Target, a bacterial UbiD family decarboxylase: MNYIEELKDVIRHLHGVEATHLESVPVTEKFRGKTIWDGVVEVFELKGHPQSNRMYAWAHETDDPQGKRQHVTVLHSHPVTSPQTAVRAAIIQEFRTLDTAEET

Starting antibody Fv, numbered sequentially along each chain: VH: QVQLVQSGAEVKKPGSSVKVSCKASGYDFELYYINWVRQAPGQGLEYLGIIAPIFDKTNYNEKFKGRVTITADKSTSTAYMELSSLRSEDTAVYYCAREPIRFFNIKDSKYVWGQGTMVTVSS VL: DVVMTQSPLSLPVTLGQPASISCRSSQSLVDINGIQHLYWFQQRPGQSPRRLIYQGSDRDSGVPDRFSGSGSGTDFTLKISRVEAEDVGVYYCMQTFVTPRTFGQGTKLEIK

Predicted starting complex, target first:
């Protein structure tokens, strides 16, 4: 299964919608001069999603000898309005697991 | 070669504090979590807390009632765990462990443990 | 805190036979992307622990394929298809979904 079709299948499975690939956008995200994310974000048009007509998705390799990938999907919904802000939002979400319950 | 080397064994009196160091090498220290875990003799693993050095962001197991403090020195690639108001039940081996920050898209995703530091609390 | 309950706590096994270890969480460990936030660790006698499985089912590199993880939300299983002498040790599950992270009690695997 090719990469774009793999991502479309993930979107269908997790979000229950069909996606059409629009473009591939390179993104680099830095923090205090250190690159913390560098890759390509895939942009999809959505059919039938109740909140938005656009989604950002990508996968990154793991240390799995079988080449298994980790998938991420981010909906185009404020404050996410671009591939760059989609990556930023996903990074922020990762670090929310370190917050106390009283902050959520 | 990824390596976490911890400071040596300590013998402490009740009511004192201990600070265990965890020197990282062979990888970009800021791009990974450091977890702290302990194991009392003959007992299971007990979680103490975590730091994300890139953001100086920590989280602690509340069971320690604010007695644990985790820090990182990015310039020396060293994490620290300090446990205060020591009690005899704090006698344990203390481990640090590197955990990939999954989202940083880092190829090296191995979970690596330090060798452990025995802390003995006795009168 | 999320409570992680392992069973059995002691598991004597004949060499070459399968072994199965259960881990149950007090709440779902599945995130919005379908990722199961559960690790399995092995601790051989006298050694530091080593991660075997992440995300409930994914093997770390260098882990033999006789180890497999499965699970759905709150119920997770570590299986060893054919136990070898080097598999002796204590196995722990740990959840990474809710702060603080928490371990199960451990399962001691022994050769009988």
């Amino acid at each position: 299964m090719n990469y774009i079709e793999e991502l479309k299948d993930v979107i269908r499975h997790l979000h229950g919608v069909e996606a059409t690939h629009l473009e591939s956008v390179p993104v680099t995200e830095k923090f205090r001069g250190k690159t913390i994310w560098d890759g390509v974000v895939e942009v999809f048009e959505l059919k039938g999603h109740p909140q938005s007509n656009r989604m950002y998705a990508w996968a990154h390799e793991t240390d799995d000898p079988q080449g298994k990938r980790q998938h991420v999907t981010v909906l185009h919904s404020h404050p996410v309005t671009s591939p760059q802000t989609a990556v930023r939002a996903a990074i922020i979400q990762e670090f929310r697991t370190l917050d106390t319950a009283e902050e959520t | 070669q990824v390596q976490l080397v911890q400071s040596g064994a300590e013998v402490k009196k009740p009511g004192s504090s201990v600070k265990v160091s965890c020197k990282a090498s062979g990888y970009d220290f800021e791009l990974y979590y450091i977890n702290w875990v302990r194991q009392a003799p003959g007992q299971g693993l007990e979680y103490l807390g975590i730091i994300a050095p890139i953001f100086d962001k920590t989280n602690y197991n509340e069971k320690f009632k604010g007695r644990v403090t985790i820090t990182a020195d990015k310039s020396t690639s060293t994490a620290y765990m300090e446990l205060s108001s020591l009690r005899s039940e704090d006698t344990a081996v203390y481990y640090c462990a590197r955990e990939p920050i999954r989202f940083f898209n880092i190829k090296d995703s191995k979970y690596v443990w330090g060798q452990g530091t025995m802390v003995t609390v006795s009168s | 805190d999320v409570v992680m309950t392992q069973s059995p706590l002691s598991l004597p096994v004949t060499l070459g036979q399968p072994a199965s270890i259960s881990c149950r969480s007090s709440q779902s460990l599945v995130d919005i992307n379908g990722i199961q936030h559960l690790y399995w660790f092995q601790q051989r006698p006298g050694q530091s622990p080593r991660r075997l499985i992440y995300q409930g089912s994914d093997r770390d590199s260098g882990v033999p394929d006789r180890f497999s993880g499965s699970g759905s939300g709150t119920d997770f299983t570590l299986k060893i298809s054919r136990v070898e002498a080097e598999d002796v040790g204590v196995y722990y599950c740990m959840q990474t979904f809710v702060t603080p992270r928490t371990f199960g009690q451990g399962t001691k695997l022994e050769i009988k």

All structures and effects on binding described here are computed, not measured.

## Mutant 1: heavy A52L

After heavy A52L, the binder is predicted to match the affinity of the start, which remains the running best. Leucine at this CDR-H2 position rests on target Phe95, as alanine does. Heavy Tyr33, Ile101 and Phe104 lose their packing on Phe95, but new contacts, including a salt bridge from heavy Lys110 to target Asp63, may compensate.

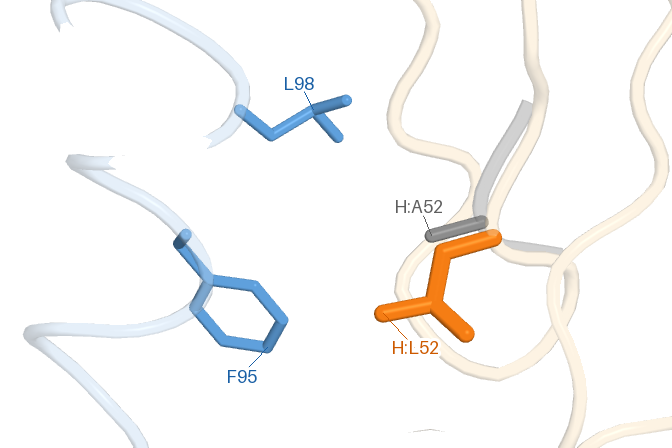
Heavy A52L beside target Phe95 and Leu98, with the old side chain gray, the new one orange and target residues blue. Each close-up shows one of several predicted models, with close polar atoms joined by dashes; only those that persist from model to model count as bonds in the text.

## Mutant 2: heavy D28W

When it comes to heavy D28W, predicted binding gets much worse. Asp28 in CDR-H1 forms a salt bridge with target Lys34, which a bulky, neutral tryptophan cannot make. The mutant cannot be placed reliably, so the lost charge pair is only a likely cause.

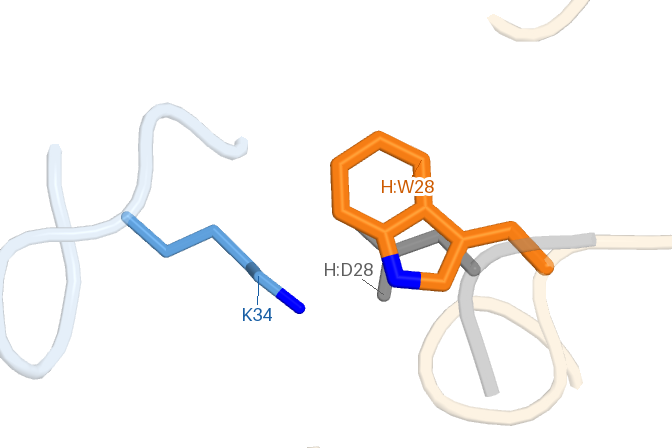
Heavy D28W beside target Lys34.

## Mutant 3: heavy Y33D

With heavy Y33D, the binder is expected to bind less tightly. Tyr33 in CDR-H1 hydrogen-bonds to target Glu94 and lies against Phe95 and Leu98 on the same helix. The new geometry is uncertain, but aspartate probably gives up that packing while bringing a negative charge near Glu94.

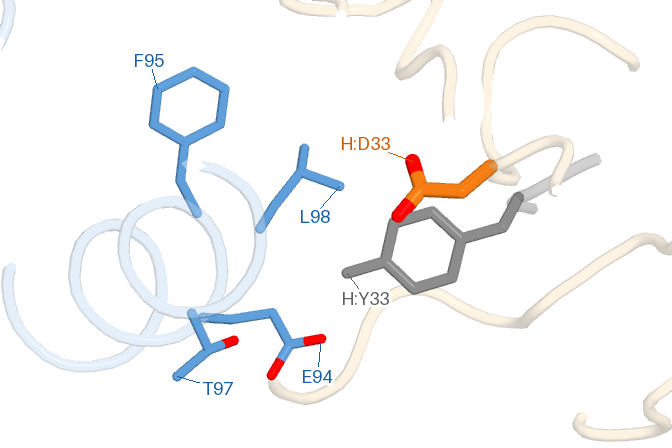
Heavy Y33D with target Glu94, Phe95, Thr97 and Leu98.

## Mutant 4: light I35Y

Light I35Y gives a large predicted improvement and becomes the running best. Ile35 in CDR-L1 only grazes target Gln70, whereas tyrosine packs against it, plausibly because the ring reaches farther. CDR-H3 also engages a target loop: heavy Lys107 and Ser109 make backbone hydrogen bonds to target Asp63, and Ser109 meets target Thr62.

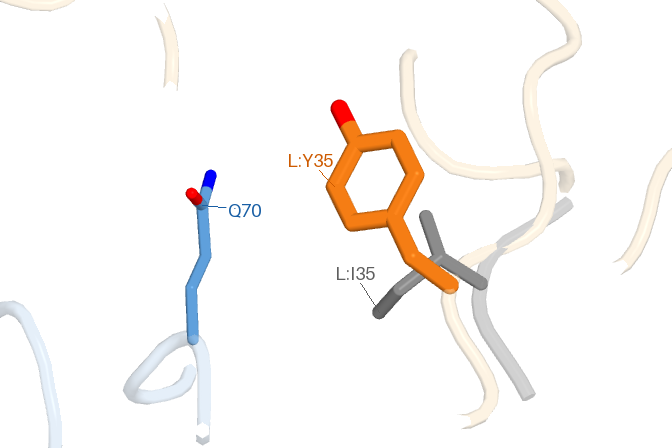
Light I35Y beside target Gln70.

## Mutant 5: light G34F and S61D

After light G34F and S61D, the model shows a large loss in affinity relative to the running best. Phe34 in CDR-L1 turns a faint contact with target Leu14 into packing, while Asp61 in CDR-L2 loses serine's slight touch on target Pro65. Hydrogen bonds from light Asn33 to the target Thr73 backbone and from light Tyr54 to target Asp64 disappear. These losses may explain the drop, but neither edit can be blamed alone.

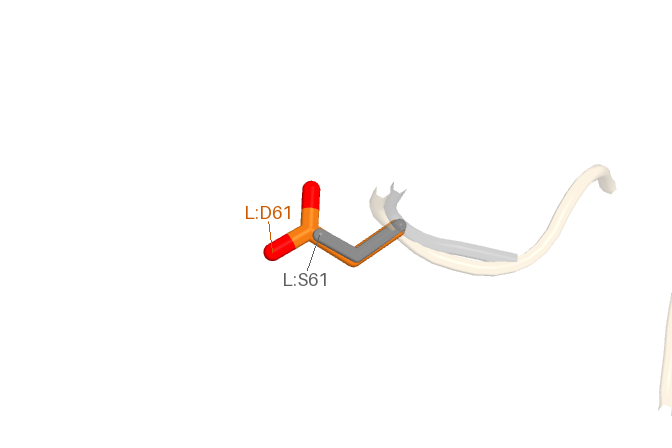
Light S61D, with the previous binder overlaid on the new pose and no target residue near enough to draw.

## Mutant 6: heavy S109N

For heavy S109N, predicted binding gets better, and the edit is carried forward. Asparagine at this CDR-H3 position keeps serine's packing on target Thr62, although the backbone hydrogen bond to target Asp63 is absent from this model. The contacts do not explain the gain.

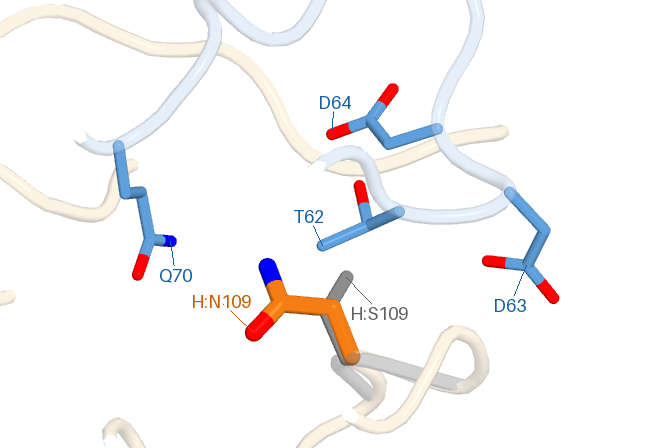
Heavy S109N with target Thr62, Asp63, Asp64 and Gln70.

## Mutant 7: heavy R102K and light Y35H

With heavy R102K and light Y35H, the binder is expected to bind about as tightly, so the running best stands. Lys102 in CDR-H3, like arginine, only skims target His60, Gln70 and Glu94. Light His35 keeps a ring against Gln70 and adds a hydrogen bond to the target His71 backbone. Light Gln55 gains packing on Gln70, while light Ser57 loses its hydrogen bond to target Lys68, perhaps an even trade.

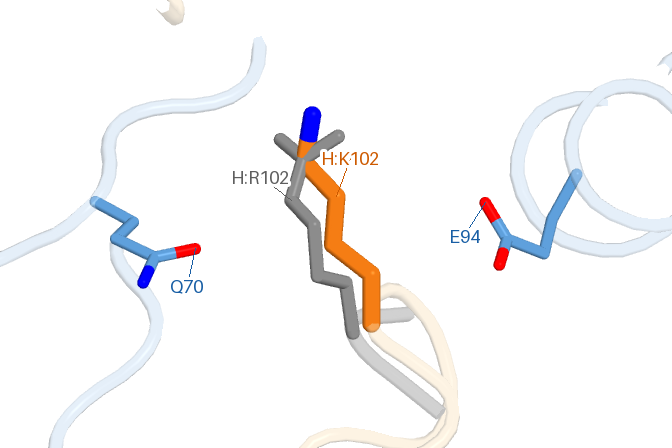
Heavy R102K with target Gln70 and Glu94.

## Mutant 8: light I32Y

Light I32Y is a predicted wash and is not kept. Ile32 in CDR-L1 brushes target Leu14, and tyrosine settles against target His15 instead. This peripheral contact seems to add little.

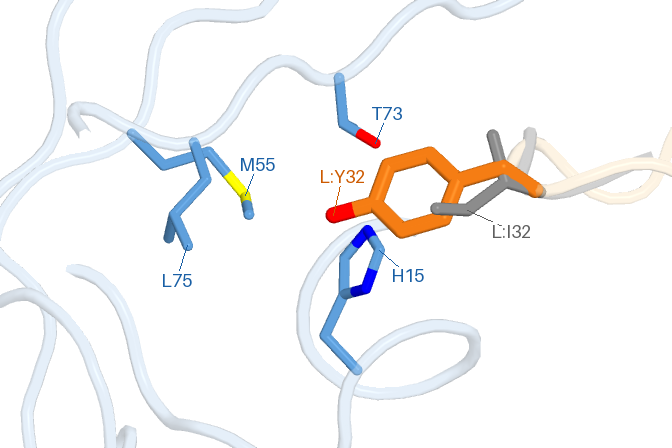
Light I32Y with target His15, Met55, Thr73 and Leu75.

## Mutant 9: light D58Y

After light D58Y, the binder is predicted to lose affinity. Asp58 in CDR-L2 packs against target Lys68 and forms a salt bridge with it. Tyrosine keeps the packing, reaches target Gln70 and hydrogen-bonds to the target Arg69 backbone, but cannot pair charges. Heavy Lys107 also loses its backbone bond to target Asp63. These losses apparently outweigh the gains, which include a salt bridge from heavy Arg102 to target Glu94.

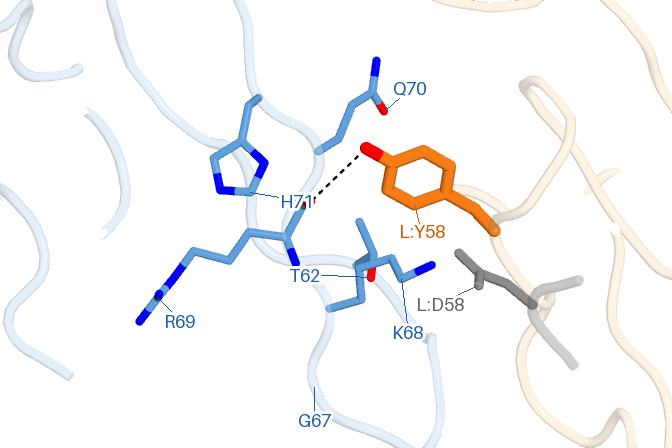
Light D58Y with target residues including Lys68, Arg69 and Gln70.

## Mutant 10: light I32V

When it comes to light I32V, computed binding stays where it was, as does the running best. The smaller valine keeps the same marginal contact with target Leu14. Heavy Asn105 comes off target His60 at no evident cost.

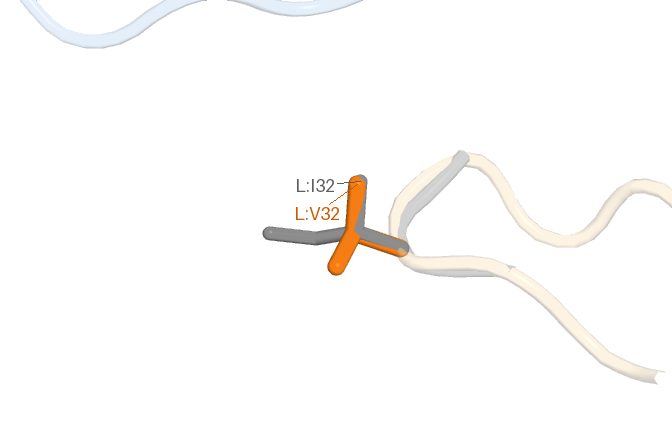
Light I32V, with no target residue near enough to draw.

## Mutant 11: light R101V

With light R101V, the binder is expected to bind far less tightly. Arg101 in CDR-L3 only just reaches target Leu98, and valine makes no lasting target contact. Heavy Lys57 loses its packing on target Phe95 and Leu98, and light Ser57 its bond to target Lys68, although heavy Tyr33 and Arg102 gain contacts with the helix. Light Arg101 may therefore matter indirectly, by organizing neighboring loops.

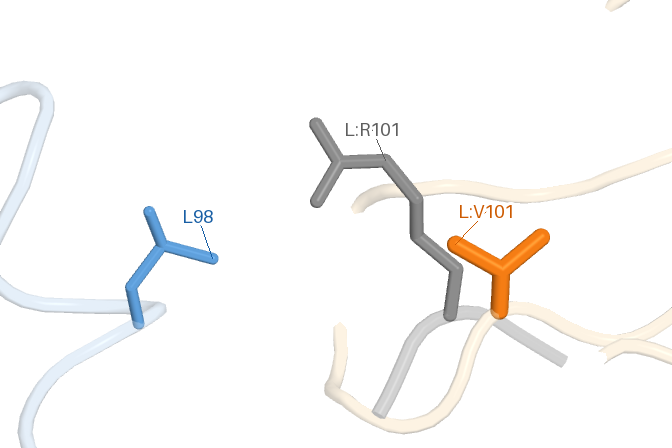
Light R101V beside target Leu98.

## Mutant 12: heavy T58M

Heavy T58M is modelled as a wash and is set aside. The longer methionine in CDR-H2 stays at the fringe of target Leu98, like threonine. The bond from light Ser57 to target Lys68 is lost here too, suggesting that it is dispensable.

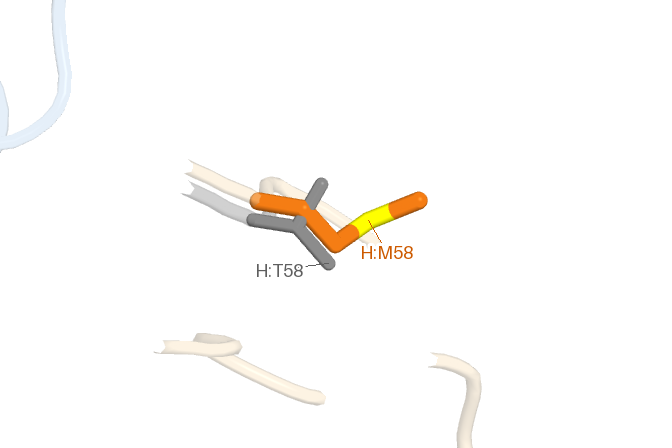
Heavy T58M, with no target residue within drawing range.

## Mutant 13: heavy F103A and light Y35H

After heavy F103A and light Y35H, the binder shows a predicted gain in affinity, and both edits enter the running best. Phe103 in CDR-H3 contacts target Val72, Ala90, Ile91 and Glu94, of which alanine keeps Ile91 and Glu94. Light His35 again packs against target Gln70 and bonds to the target His71 backbone. Heavy Ile101 gains packing on Glu94 and light Gln55 on Gln70, while target Lys68 loses its polar links to light Ser57 and Asp58.

The smaller alanine may let its neighbors settle closer. Neither edit is tested alone, however, so the credit belongs to the pair.

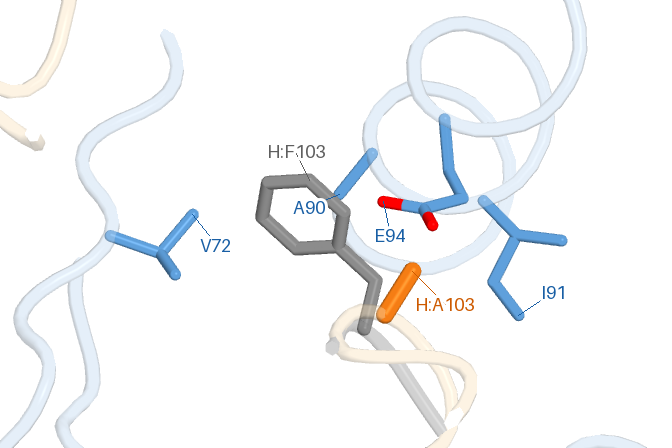
Heavy F103A with target Val72, Ala90, Ile91 and Glu94.

## Mutant 14: heavy T58I and D108Y

For heavy T58I and D108Y, predicted binding gets worse. Heavy Ile58 remains marginal to target Leu98. Tyr108 in CDR-H3 removes a like charge near target Asp63 but finds no stable partner. Heavy Lys107 and Asn109 lose contacts with target Asp63 and Thr62, and light Asp58 and Asp60 approach target aspartates. A poorer fit to this acidic loop is plausible, though the edits cannot be separated.

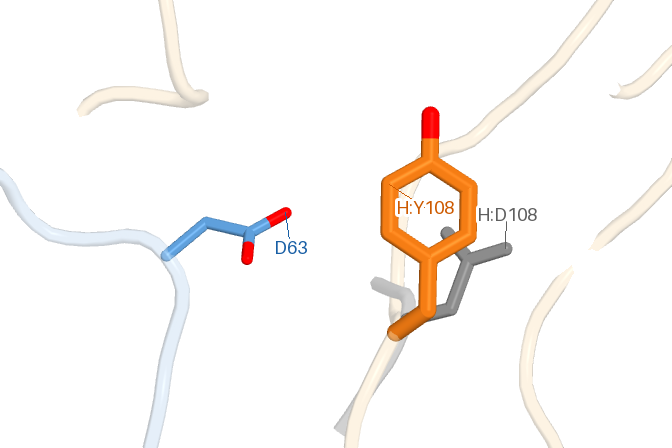
Heavy D108Y beside target Asp63.

## Mutant 15: light Y54F and F97V

With light Y54F and F97V, binding is expected to be about as tight, and neither edit is kept. Phe54 in the framework still lies against target Asp64 but lacks the hydroxyl that bonded to it. Val97 in CDR-L3, like phenylalanine, scarcely meets target Thr97. Light Asp58 regains its salt bridge to target Lys68, perhaps offsetting losses such as the bond from light Asn33 to target Thr73.

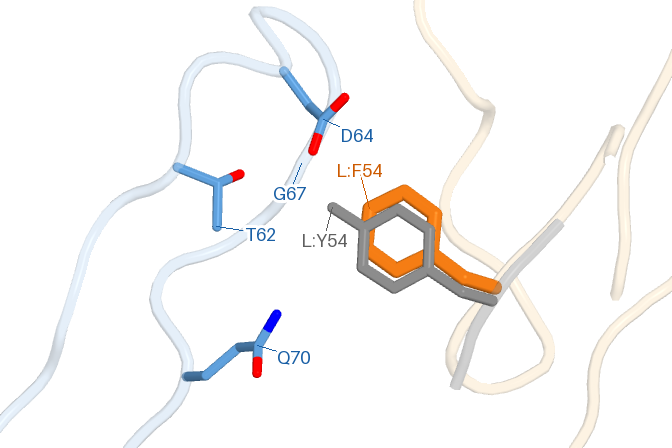
Light Y54F with target Thr62, Asp64, Gly67 and Gln70.

## Mutant 16: heavy K107P

Heavy K107P is a computed wash, leaving the running best unchanged. Proline in CDR-H3 preserves the backbone hydrogen bond to target Asp63 and adds packing along target Glu61, Thr62 and Asp63. Heavy Asn109 comes off Thr62 and light Tyr54 loses its bond to target Asp64, which may cancel the benefit.

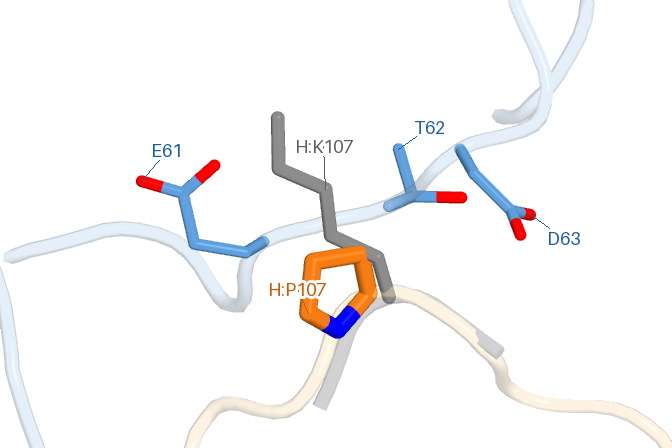
Heavy K107P with target Glu61, Thr62 and Asp63.

## Mutant 17: light R59Q

After light R59Q, predicted affinity is level with the running best, which stands. Both side chains at this CDR-L2 position merely graze target Asp64 and Gln66. A new hydrogen bond from light Asp65 to target Gln66 brings no clear benefit.

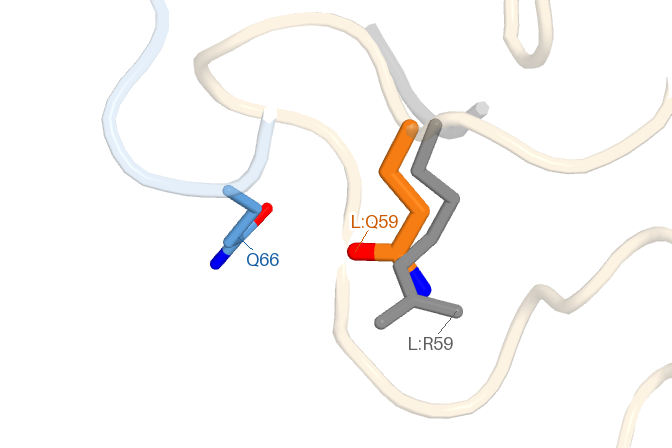
Light R59Q beside target Gln66.

## Mutant 18: light Q55D

When it comes to light Q55D, modelled binding stays about the same, and the edit is not kept. The shorter aspartate in CDR-L2 loses glutamine's packing on target Gln70 but still hydrogen-bonds to it, which may be enough.

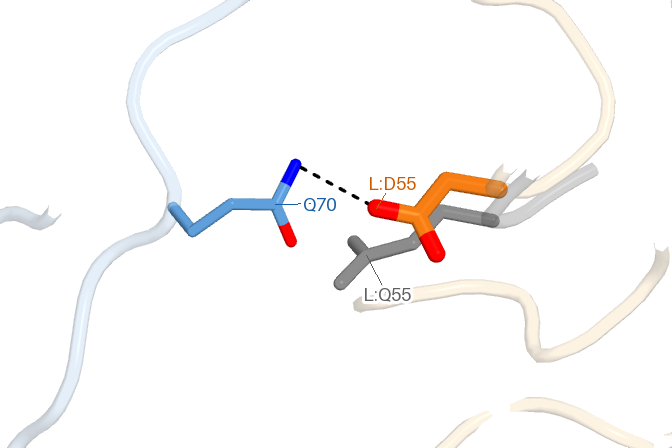
Light Q55D beside target Gln70.

## Overall best and target preferences

Mutant 13 ranks best. It differs from the start by heavy F103A, heavy S109N and light I35H, and is predicted to bind far better, with a confidently modelled interface.

Its sequence: VH: QVQLVQSGAEVKKPGSSVKVSCKASGYDFELYYINWVRQAPGQGLEYLGIIAPIFDKTNYNEKFKGRVTITADKSTSTAYMELSSLRSEDTAVYYCAREPIRAFNIKDNKYVWGQGTMVTVSS VL: DVVMTQSPLSLPVTLGQPASISCRSSQSLVDINGHQHLYWFQQRPGQSPRRLIYQGSDRDSGVPDRFSGSGSGTDFTLKISRVEAEDVGVYYCMQTFVTPRTFGQGTKLEIK

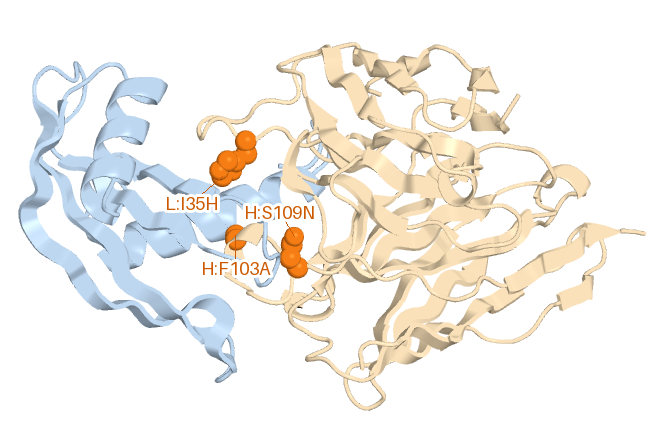
The final complex, with the target pale blue, the binder pale orange and side chains that differ from the start as orange spheres.

In the predictions, the heavy chain covers the target helix bearing Ile91, Glu94, Phe95 and Leu98, mainly through heavy Tyr33, Ile50, Phe55, Lys57, Ile101 and Phe104. Tyrosine is favored over aspartate at heavy 33, but bulk is not always rewarded: leucine at heavy 52 adds nothing, and alanine serves at heavy 103 alongside light His35.

Around this patch, the predictions favor acids at heavy 28 and light 58, facing target Lys34 and Lys68. They also favor a ring at light 35 against target Gln70, and arginine at light 101 despite its slight direct contact. Asparagine is preferred at heavy 109, where the final model shows it against target Thr62 and hydrogen-bonded to target Asp63 and Asp64.

Light 32, 55 and 59 and heavy 58 and 107 tolerate the single edits tried, without predicted gain. The changes to avoid are replacing the lysine-facing acids with aromatics, shortening light Arg101 to valine, and combining edits that disturb the hydrogen bonds to the target's acidic Asp63–Asp64 loop.